# Nanobody design against a pomegranate histidine-containing phosphotransfer protein

Target sequence: MKRSSLLQQAAATKQTLFDEGVLDDQFLQLEDIYGDPKSLEELITWSFGESAKNIGTIEQLLERASIDFIEVGKALHKLKGTSASIGAKNVLMKVNEMTEQCKTNTVDGCKASLQGLKNEQNDLKEKLTIYLQMKRQAQPGGAA

Starting nanobody: EVQLVESGGGLVQAGGSLRLSCVASGITSGLDYAAWYRQPPGNERDWVATIMYDSTKYADSVKGRFTVSRDNAKNTLYLQMNSLEPEDTATYYCWDLLQRIWGQGTLVTVSS

In silico complex, binder last:
């Protein structure tokens, strides 16, 4: 496949991510700052790791007989920062929704919100990984 | 109300140093995700440096001369500027990536 066609496919894929609300304009600033694709991929991989860690922490906390909502809130705040910084719009919306549910100490609401958040995080990871692979393949000398 | 207030700007001779501060008020979580931008007179706002949790990144024009740090207990972001050049003359702005807000800016003037 020619490099110019790969560039067009990557651009179209990115536009779809914006149209679907997966990404917001902060991601464009991130691409400008981390213009080297390796640096961008390292940051995004780091963010996925941090998100997985914080989601896991929330899962463990919500399974306890006595739920420490202060610690849930701390983990949600870290997840909010990670998501906002990479422009993960749909995930950020779910983090904010869950934060509101956890303020009312509604255990069932928090648990239900967590599933929605996990679904959005998985959707982001899948779609953004595909975009980054396309972007890497479109580079001079790039390979899949 | 969430606000960012920059300070530490001023007039300095080329080769000198300044440390800029950005204090966040109304925020309980600190400045884990923040950036410095600058606007030279008559020009657009340019990116200078970003801190994202433990990761920092700098514009090529300031690498090795500028350092970003933070003190989350004080909700303060710092920009240490060394070996200043006349081209560093600008209004420096703090940007909070989480709150999506700018500070008011602090003027740095570097004389020859």
């Amino acid at each position: 496949m020619k490099r110019s066609s790969l560039l067009q496919q990557a651009a179209a894929t990115k536009q779809t991510l914006f149209d679907e609300g997966v990404l917001d304009d902060q991601f464009l600033q991130l691409e400008d700052i981390y213009g080297d694709p390796k640096s961008l991929e390292e940051l995004i991989t780091w963010s996925f790791g941090e998100s997985a860690k914080n989601i896991g922490t929330i899962e463990q906390l919500l399974e306890r007989a006595s739920i420490d909502f202060i610690e849930v809130g701390k983990a949600l705040h870290k997840l909010k920062g990670t998501s906002a910084s990479i422009g993960a719009k749909n995930v950020l919306m779910k983090v904010n929704e869950m934060t509101e549910q956890c303020k009312t100490n509604t255990v069932d609401g928090c648990k239900a919100s967590l599933q929605g958040l996990k679904n959005e995080q998985n959707d982001l990871k899948e779609k953004l990984t595909i975009y980054l692979q396309m972007k890497r393949q479109a580079q001079p000398g790039g390979a899949a | 109300e969430v606000q960012l207030v920059e300070s530490g700007g001023g007039l300095v001779q080329a080769g000198g140093s300044l440390r800029l501060s950005c204090v966040a008020s109304g925020i309980t979580s600190g400045l884990d995700y923040a950036a410095w931008y600058r606007q030279p007179p008559g020009n657009e706002r340019d990116w200078v440096a970003t801190i994202m949790y433990d990761s920092t990144k700098y514009a090529d024009s300031v690498k090795g001369r500028f350092t970003v740090s933070r003190d989350n207990a004080k909700n303060t972001l710092y920009l240490q500027m060394n070996s200043l050049e006349p081209e560093d003359t600008a209004t420096y702005y703090c940007w909070d990536l989480l709150q999506r807000i700018w500070g008011q800016g602090t003027l740095v003037t570097v004389s020859s």

The site on this histidine-containing phosphotransfer protein from Punica granatum was mostly helical. It included Q26, Q29 and I33, the stretch from W46 to E50, and a run from H77 to S85, with D24 and Y34 in loops. Residues are numbered sequentially along each chain, without an antibody numbering scheme.

All structures and binding effects below were predicted by a model, and experiments might disagree. Each step was made on, and compared with, the best design so far, called the incumbent. Mutations always refer to the nanobody.

## 1. L97R

L97R, in CDR3, reduced predicted binding and was discarded. The leucine had packed against target S85, whereas the arginine variant could not be placed on the target with confidence. A long, charged side chain probably suited this small packing surface less well than a hydrophobic one.

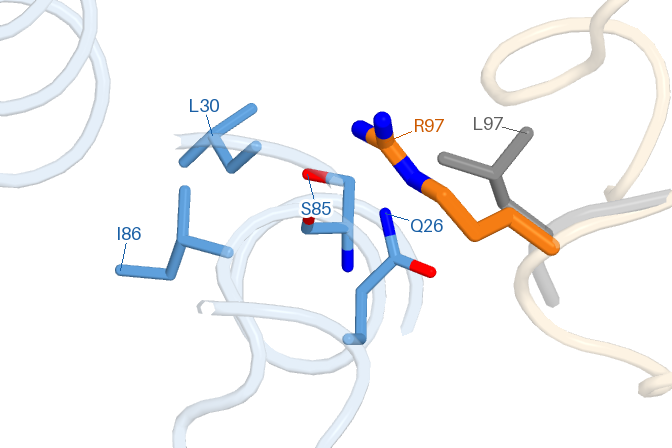
L97R is overlaid on the earlier pose near target Q26, L30, S85 and I86, with the old side chain gray, the new one orange and target residues blue. Dashes in these pictures mark polar contacts in a single prediction; a bond that most other predictions lack is treated as absent in the text.

## 2. Y33N

The modelled interface improved with Y33N, in CDR1, and this variant became the incumbent. The tyrosine had packed on target G81 and T82 and hydrogen-bonded to T82; asparagine kept only the G81 contact. Elsewhere, binder T50 gained packing on target W46, and binder Y53 settled against target H77 and hydrogen-bonded to its backbone. The benefit may therefore have come from how CDR2 sat.

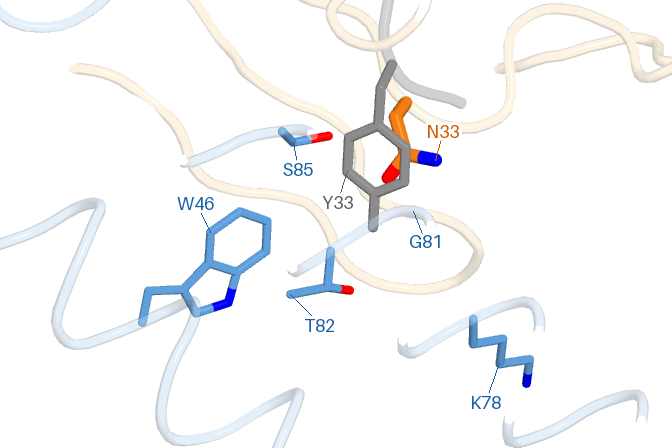
Y33N is shown with target W46, K78, G81, T82 and S85.

## 3. M52L and T56V

The CDR2 pair M52L and T56V was favored by the calculation and kept. Methionine had contacted target W46 and T82, while leucine packed on W46 alone. Position 56 only grazed W46 before and after, and binder S55 gained a hydrogen bond to it. Leucine is a plausible hydrophobic partner for an indole ring, but neither mutation was tested separately.

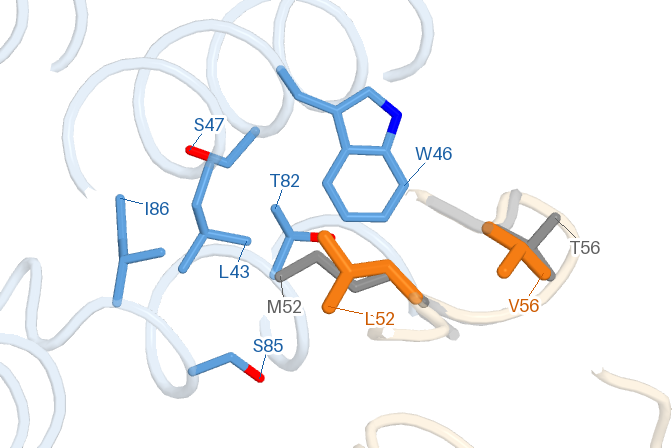
M52L and T56V appear beside target L43, W46, S47, T82, S85 and I86.

## 4. N33Y and L97F

Restoring tyrosine with N33Y, together with L97F, improved predicted binding, and both were carried forward. Asparagine had by then only brushed target G81 and S85; tyrosine packed on K78 and G81. Phenylalanine kept the leucine's packing on S85 and added packing on Q26, though a backbone hydrogen bond to Q26 disappeared. Binder W95 gained hydrogen bonds to target Q26 and Q29.

These gains apparently outweighed lost packing by binder Y37, T50 and Y53, and the approach of binder D54 to the like-charged target E50. Flat rings can lie well against small residues such as glycine and serine, but the credit belonged to the pair.

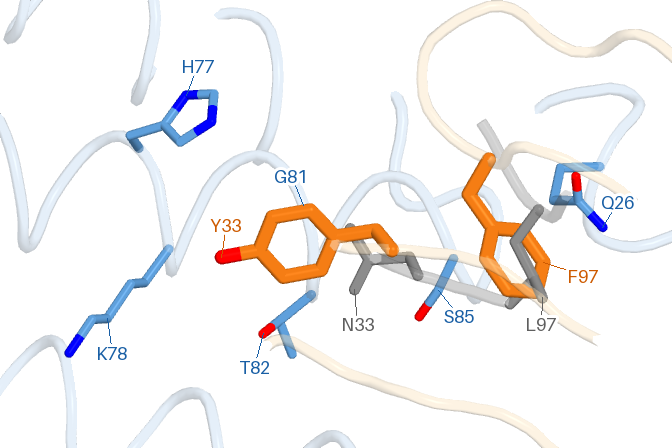
N33Y and L97F are drawn with target Q26, H77, K78, G81, T82 and S85.

## 5. K57R

With K57R, in CDR2, the modelled interface deteriorated sharply, so the incumbent stayed. Lysine had packed on target E42 and W46, while arginine found no stable partner. Binder Y33 also lost target K78, and binder W95 its hydrogen bond to target Q29. Since the charge was conserved, the bulkier guanidinium group may have been the problem.

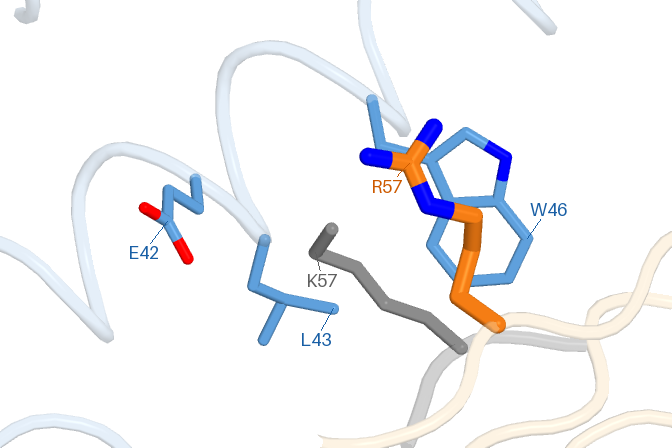
K57R is shown near target E42, L43 and W46.

## 6. K57R and R100A

Combining K57R with R100A, in CDR3, was strongly disfavored by the calculation, and neither was kept. R57 touched target W46 this time, but not E42. R100 had formed a salt bridge with target D24, packed on Q26 and hydrogen-bonded to the backbone of A84; alanine merely packed on Q29. Binder W95 lost its hydrogen bonds to target Q26 and Q29, and new contacts, including a salt bridge from binder D54 to target K78, did not compensate. Because K57R alone had already fared very poorly, the alanine's share was unclear.

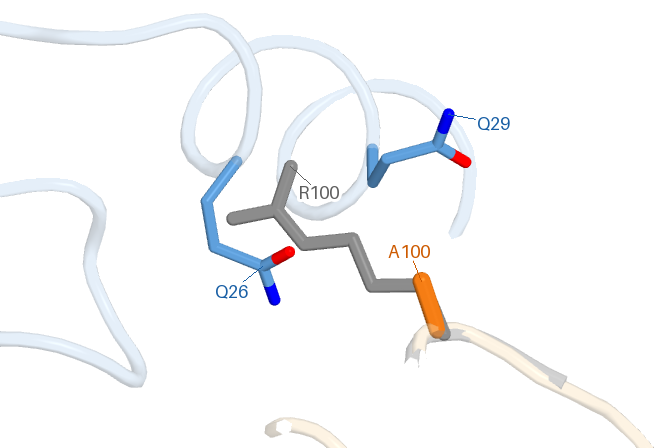
R100A is shown with target Q26 and Q29, the old binder being superimposed on the new pose.

## 7. R100K

R100K was predicted to be harmful and was dropped. Lysine preserved the salt bridge with target D24 but lost the Q26 packing and the A84 backbone bond, and binder W95 again let go of target Q29. Charge alone seemed insufficient: arginine's broad, flat end can bridge several partners more readily than lysine's amine.

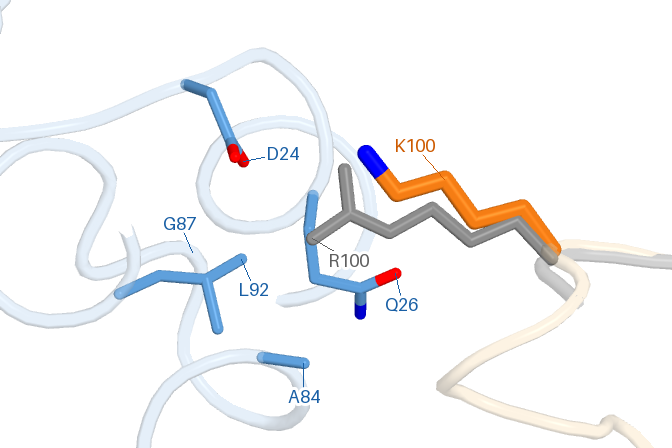
R100K appears among target D24, Q26, A84, G87 and L92.

## 8. R100S

Predicted binding was reduced by R100S, leaving the incumbent in place. Serine hydrogen-bonded to target Q26 and Q29 but gave up the links to D24 and A84. Other contacts shifted both ways, with losses including the hydrogen bonds from binder S55 to target W46 and from binder W95 to target Q26. A short polar residue apparently could not replace arginine's reach and charge.

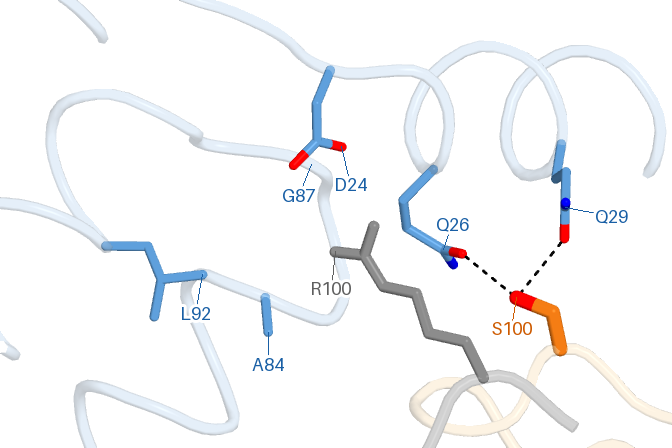
R100S is drawn with target D24, Q26, Q29, A84, G87 and L92.

## 9. S29N

S29N, in CDR1, was predicted to be helpful and joined the incumbent. Serine had made only glancing contact with target H77, and asparagine had no persistent partner. The contacts did not explain the gain.

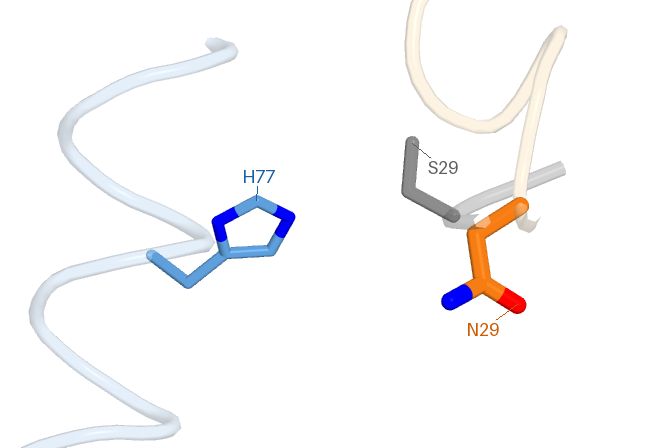
S29N is shown with target H77.

## 10. L52V and Y53K

The calculation strongly disfavored L52V with Y53K, both in CDR2, and they were rejected. In the incumbent, L52 packed on target W46, E50 and T82, and Y53 on target K78. The variant had no reliable binding pose. Valine may have been too short, or the new lysine may have been repelled by K78; the effects could not be separated.

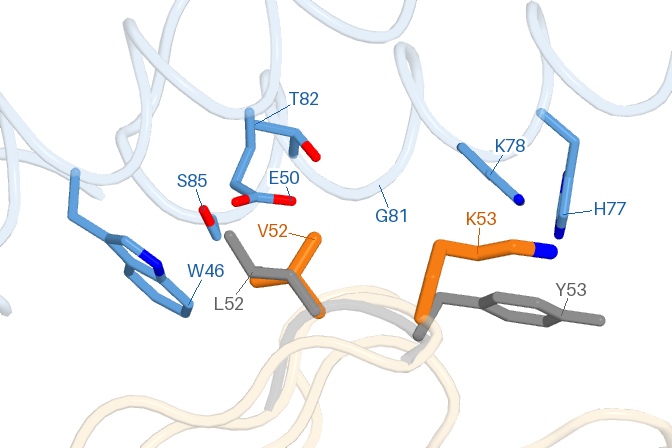
L52V and Y53K are overlaid on the earlier pose, near target W46, E50, H77, K78, G81, T82 and S85.

## 11. Y33I and D54S

Predicted binding was greatly reduced by Y33I with D54S, and the incumbent stood. Y33 had packed on target K78 and G81 and hydrogen-bonded to the H77 backbone. D54, in CDR2, had formed a salt bridge with target K78, although it lay close to the acidic E50. No dependable pose emerged for the variant. Losing the ring, the salt bridge or both could have been responsible.

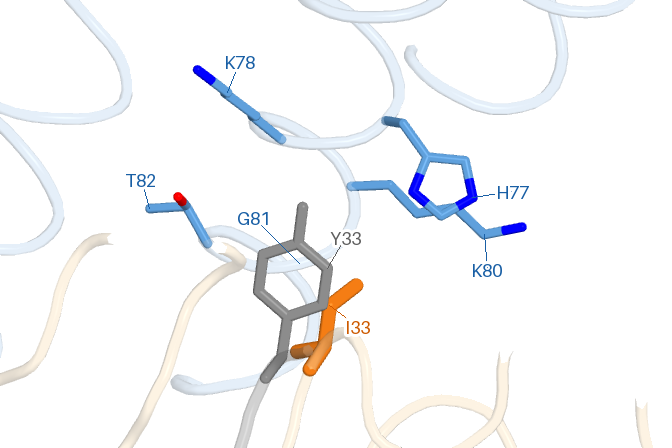
Y33I is shown beside target H77, K78, K80, G81 and T82.

## 12. Y53G

Y53G improved the modelled interface and was retained. The tyrosine's packing on target K78 vanished, and glycine made no lasting contact. However, binder D32 gained a hydrogen bond to target H77, and binder D54 no longer crowded the like-charged target E50. Binder S55 and K57 lost their contacts with target E50 and E42, respectively. Glycine's flexibility may have let CDR2 settle with less repulsion.

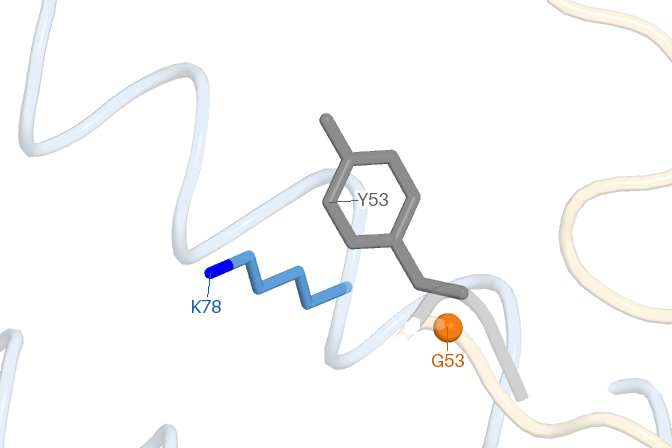
Y53G is drawn with target K78.

## 13. Y33E

The modelled interface deteriorated with Y33E, which was not adopted. Glutamate kept the tyrosine's packing on target G81 but lost K78, forming no salt bridge with it. Binder W95 lost its bond to target Q29, despite added packing by binder L52 and K57. In this background, a ring seemed a better partner for the aliphatic stem of K78 than an acid.

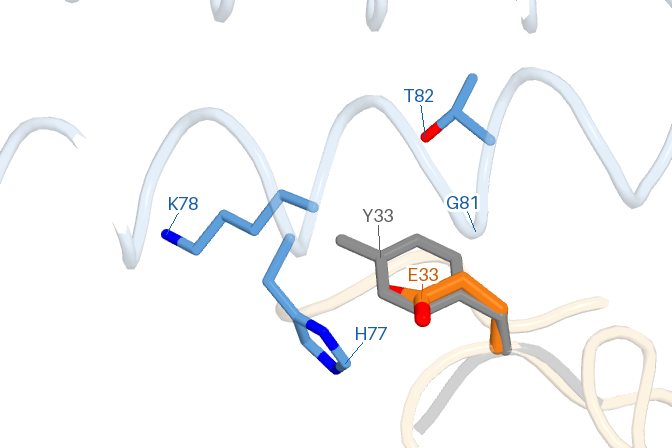
Y33E appears with target H77, K78, G81 and T82.

## 14. W95S and F97S

The CDR3 mutations W95S and F97S were together predicted to be harmful and were set aside. W95 had hydrogen-bonded to target Q26 and Q29 and packed on Q29, while serine there engaged nothing consistently. S97 still packed on target S85 and added a hydrogen bond to it, but lost the phenylalanine's contact with Q26. Extra CDR2 packing did not make up the difference, suggesting that the glutamines were better served by at least one large ring.

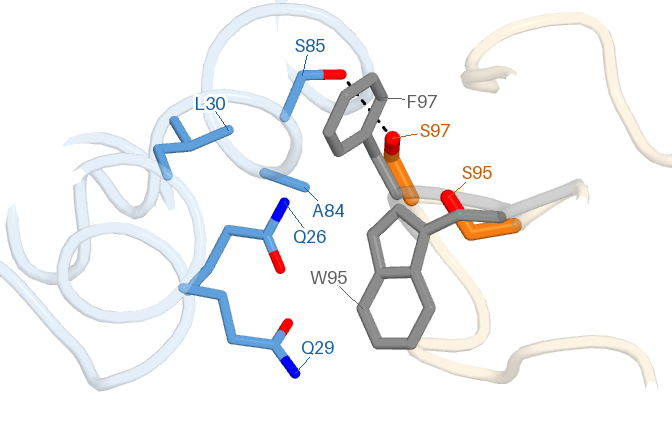
W95S and F97S are shown with target Q26, Q29, L30, A84 and S85.

## 15. Y33W and T50L

Y33W with T50L, in CDR2, reduced predicted binding substantially, and the incumbent was unchanged. Tryptophan kept target K78 and G81 and also reached W46 and T82. Position 50 switched from packing on target W46 to Y34. Hydrogen bonds from binder D32, W47 and S55 to target H77, Y34 and W46, respectively, were lost. The combined bulk may have displaced these polar contacts.

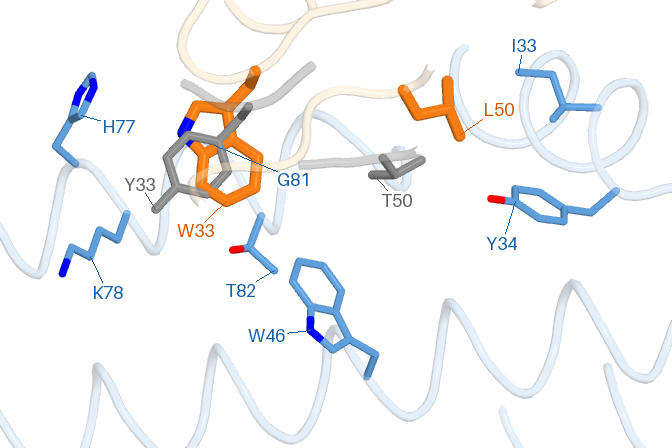
Y33W and T50L are drawn among target I33, Y34, W46, H77, K78, G81 and T82.

## The resulting design

The best design was the incumbent from step 12: EVQLVESGGGLVQAGGSLRLSCVASGITNGLDYAAWYRQPPGNERDWVATILGDSVKYADSVKGRFTVSRDNAKNTLYLQMNSLEPEDTATYYCWDFLQRIWGQGTLVTVSS

It differed from the start by S29N, M52L, Y53G, T56V and L97F, with position 33 back at tyrosine. Its predicted binding was greatly improved over the start, and its interface was modelled with confidence.

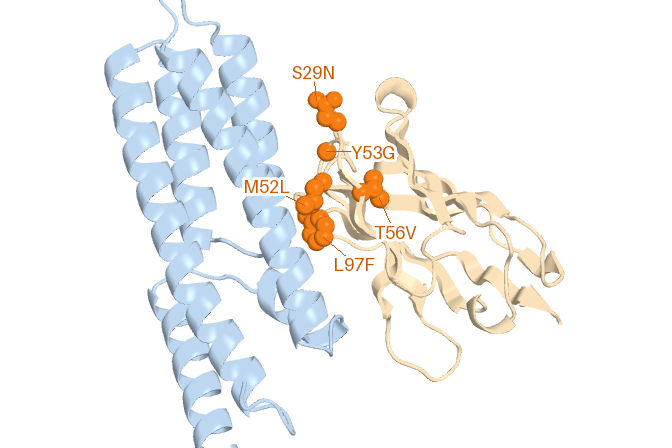
The whole final complex is shown with the target pale blue, the binder pale orange and side chains differing from the start as orange spheres.

## What the target wants from a binder

In CDR3, the predictions favored arginine at 100, linking target D24, Q26 and the A84 backbone; lysine and serine were poorer substitutes. They also favored aromatic W95 and F97 against target Q26, Q29 and S85, although the evidence came from paired mutations. Binder L98 packed on target K80 and G81 but was never varied.

Target W46 was surrounded by binder T50, L52, S55 and K57, a mix of modest-sized packing groups, a hydrogen-bonding hydroxyl and a slender lysine. Glycine was preferred to tyrosine at 53. In the final background, binder Y33 suited target K78 and G81, beside a hydrogen bond from binder D32 to target H77. Framework Y37 and W47, also unvaried, covered target I33 and Y34.

The calculations argued against arginine at 57 or 97, glutamate at 33, and the pairs L52V with Y53K, Y33I with D54S, and Y33W with T50L. Extra packing or conserved charge was not enough when the surrounding hydrogen bonds were lost.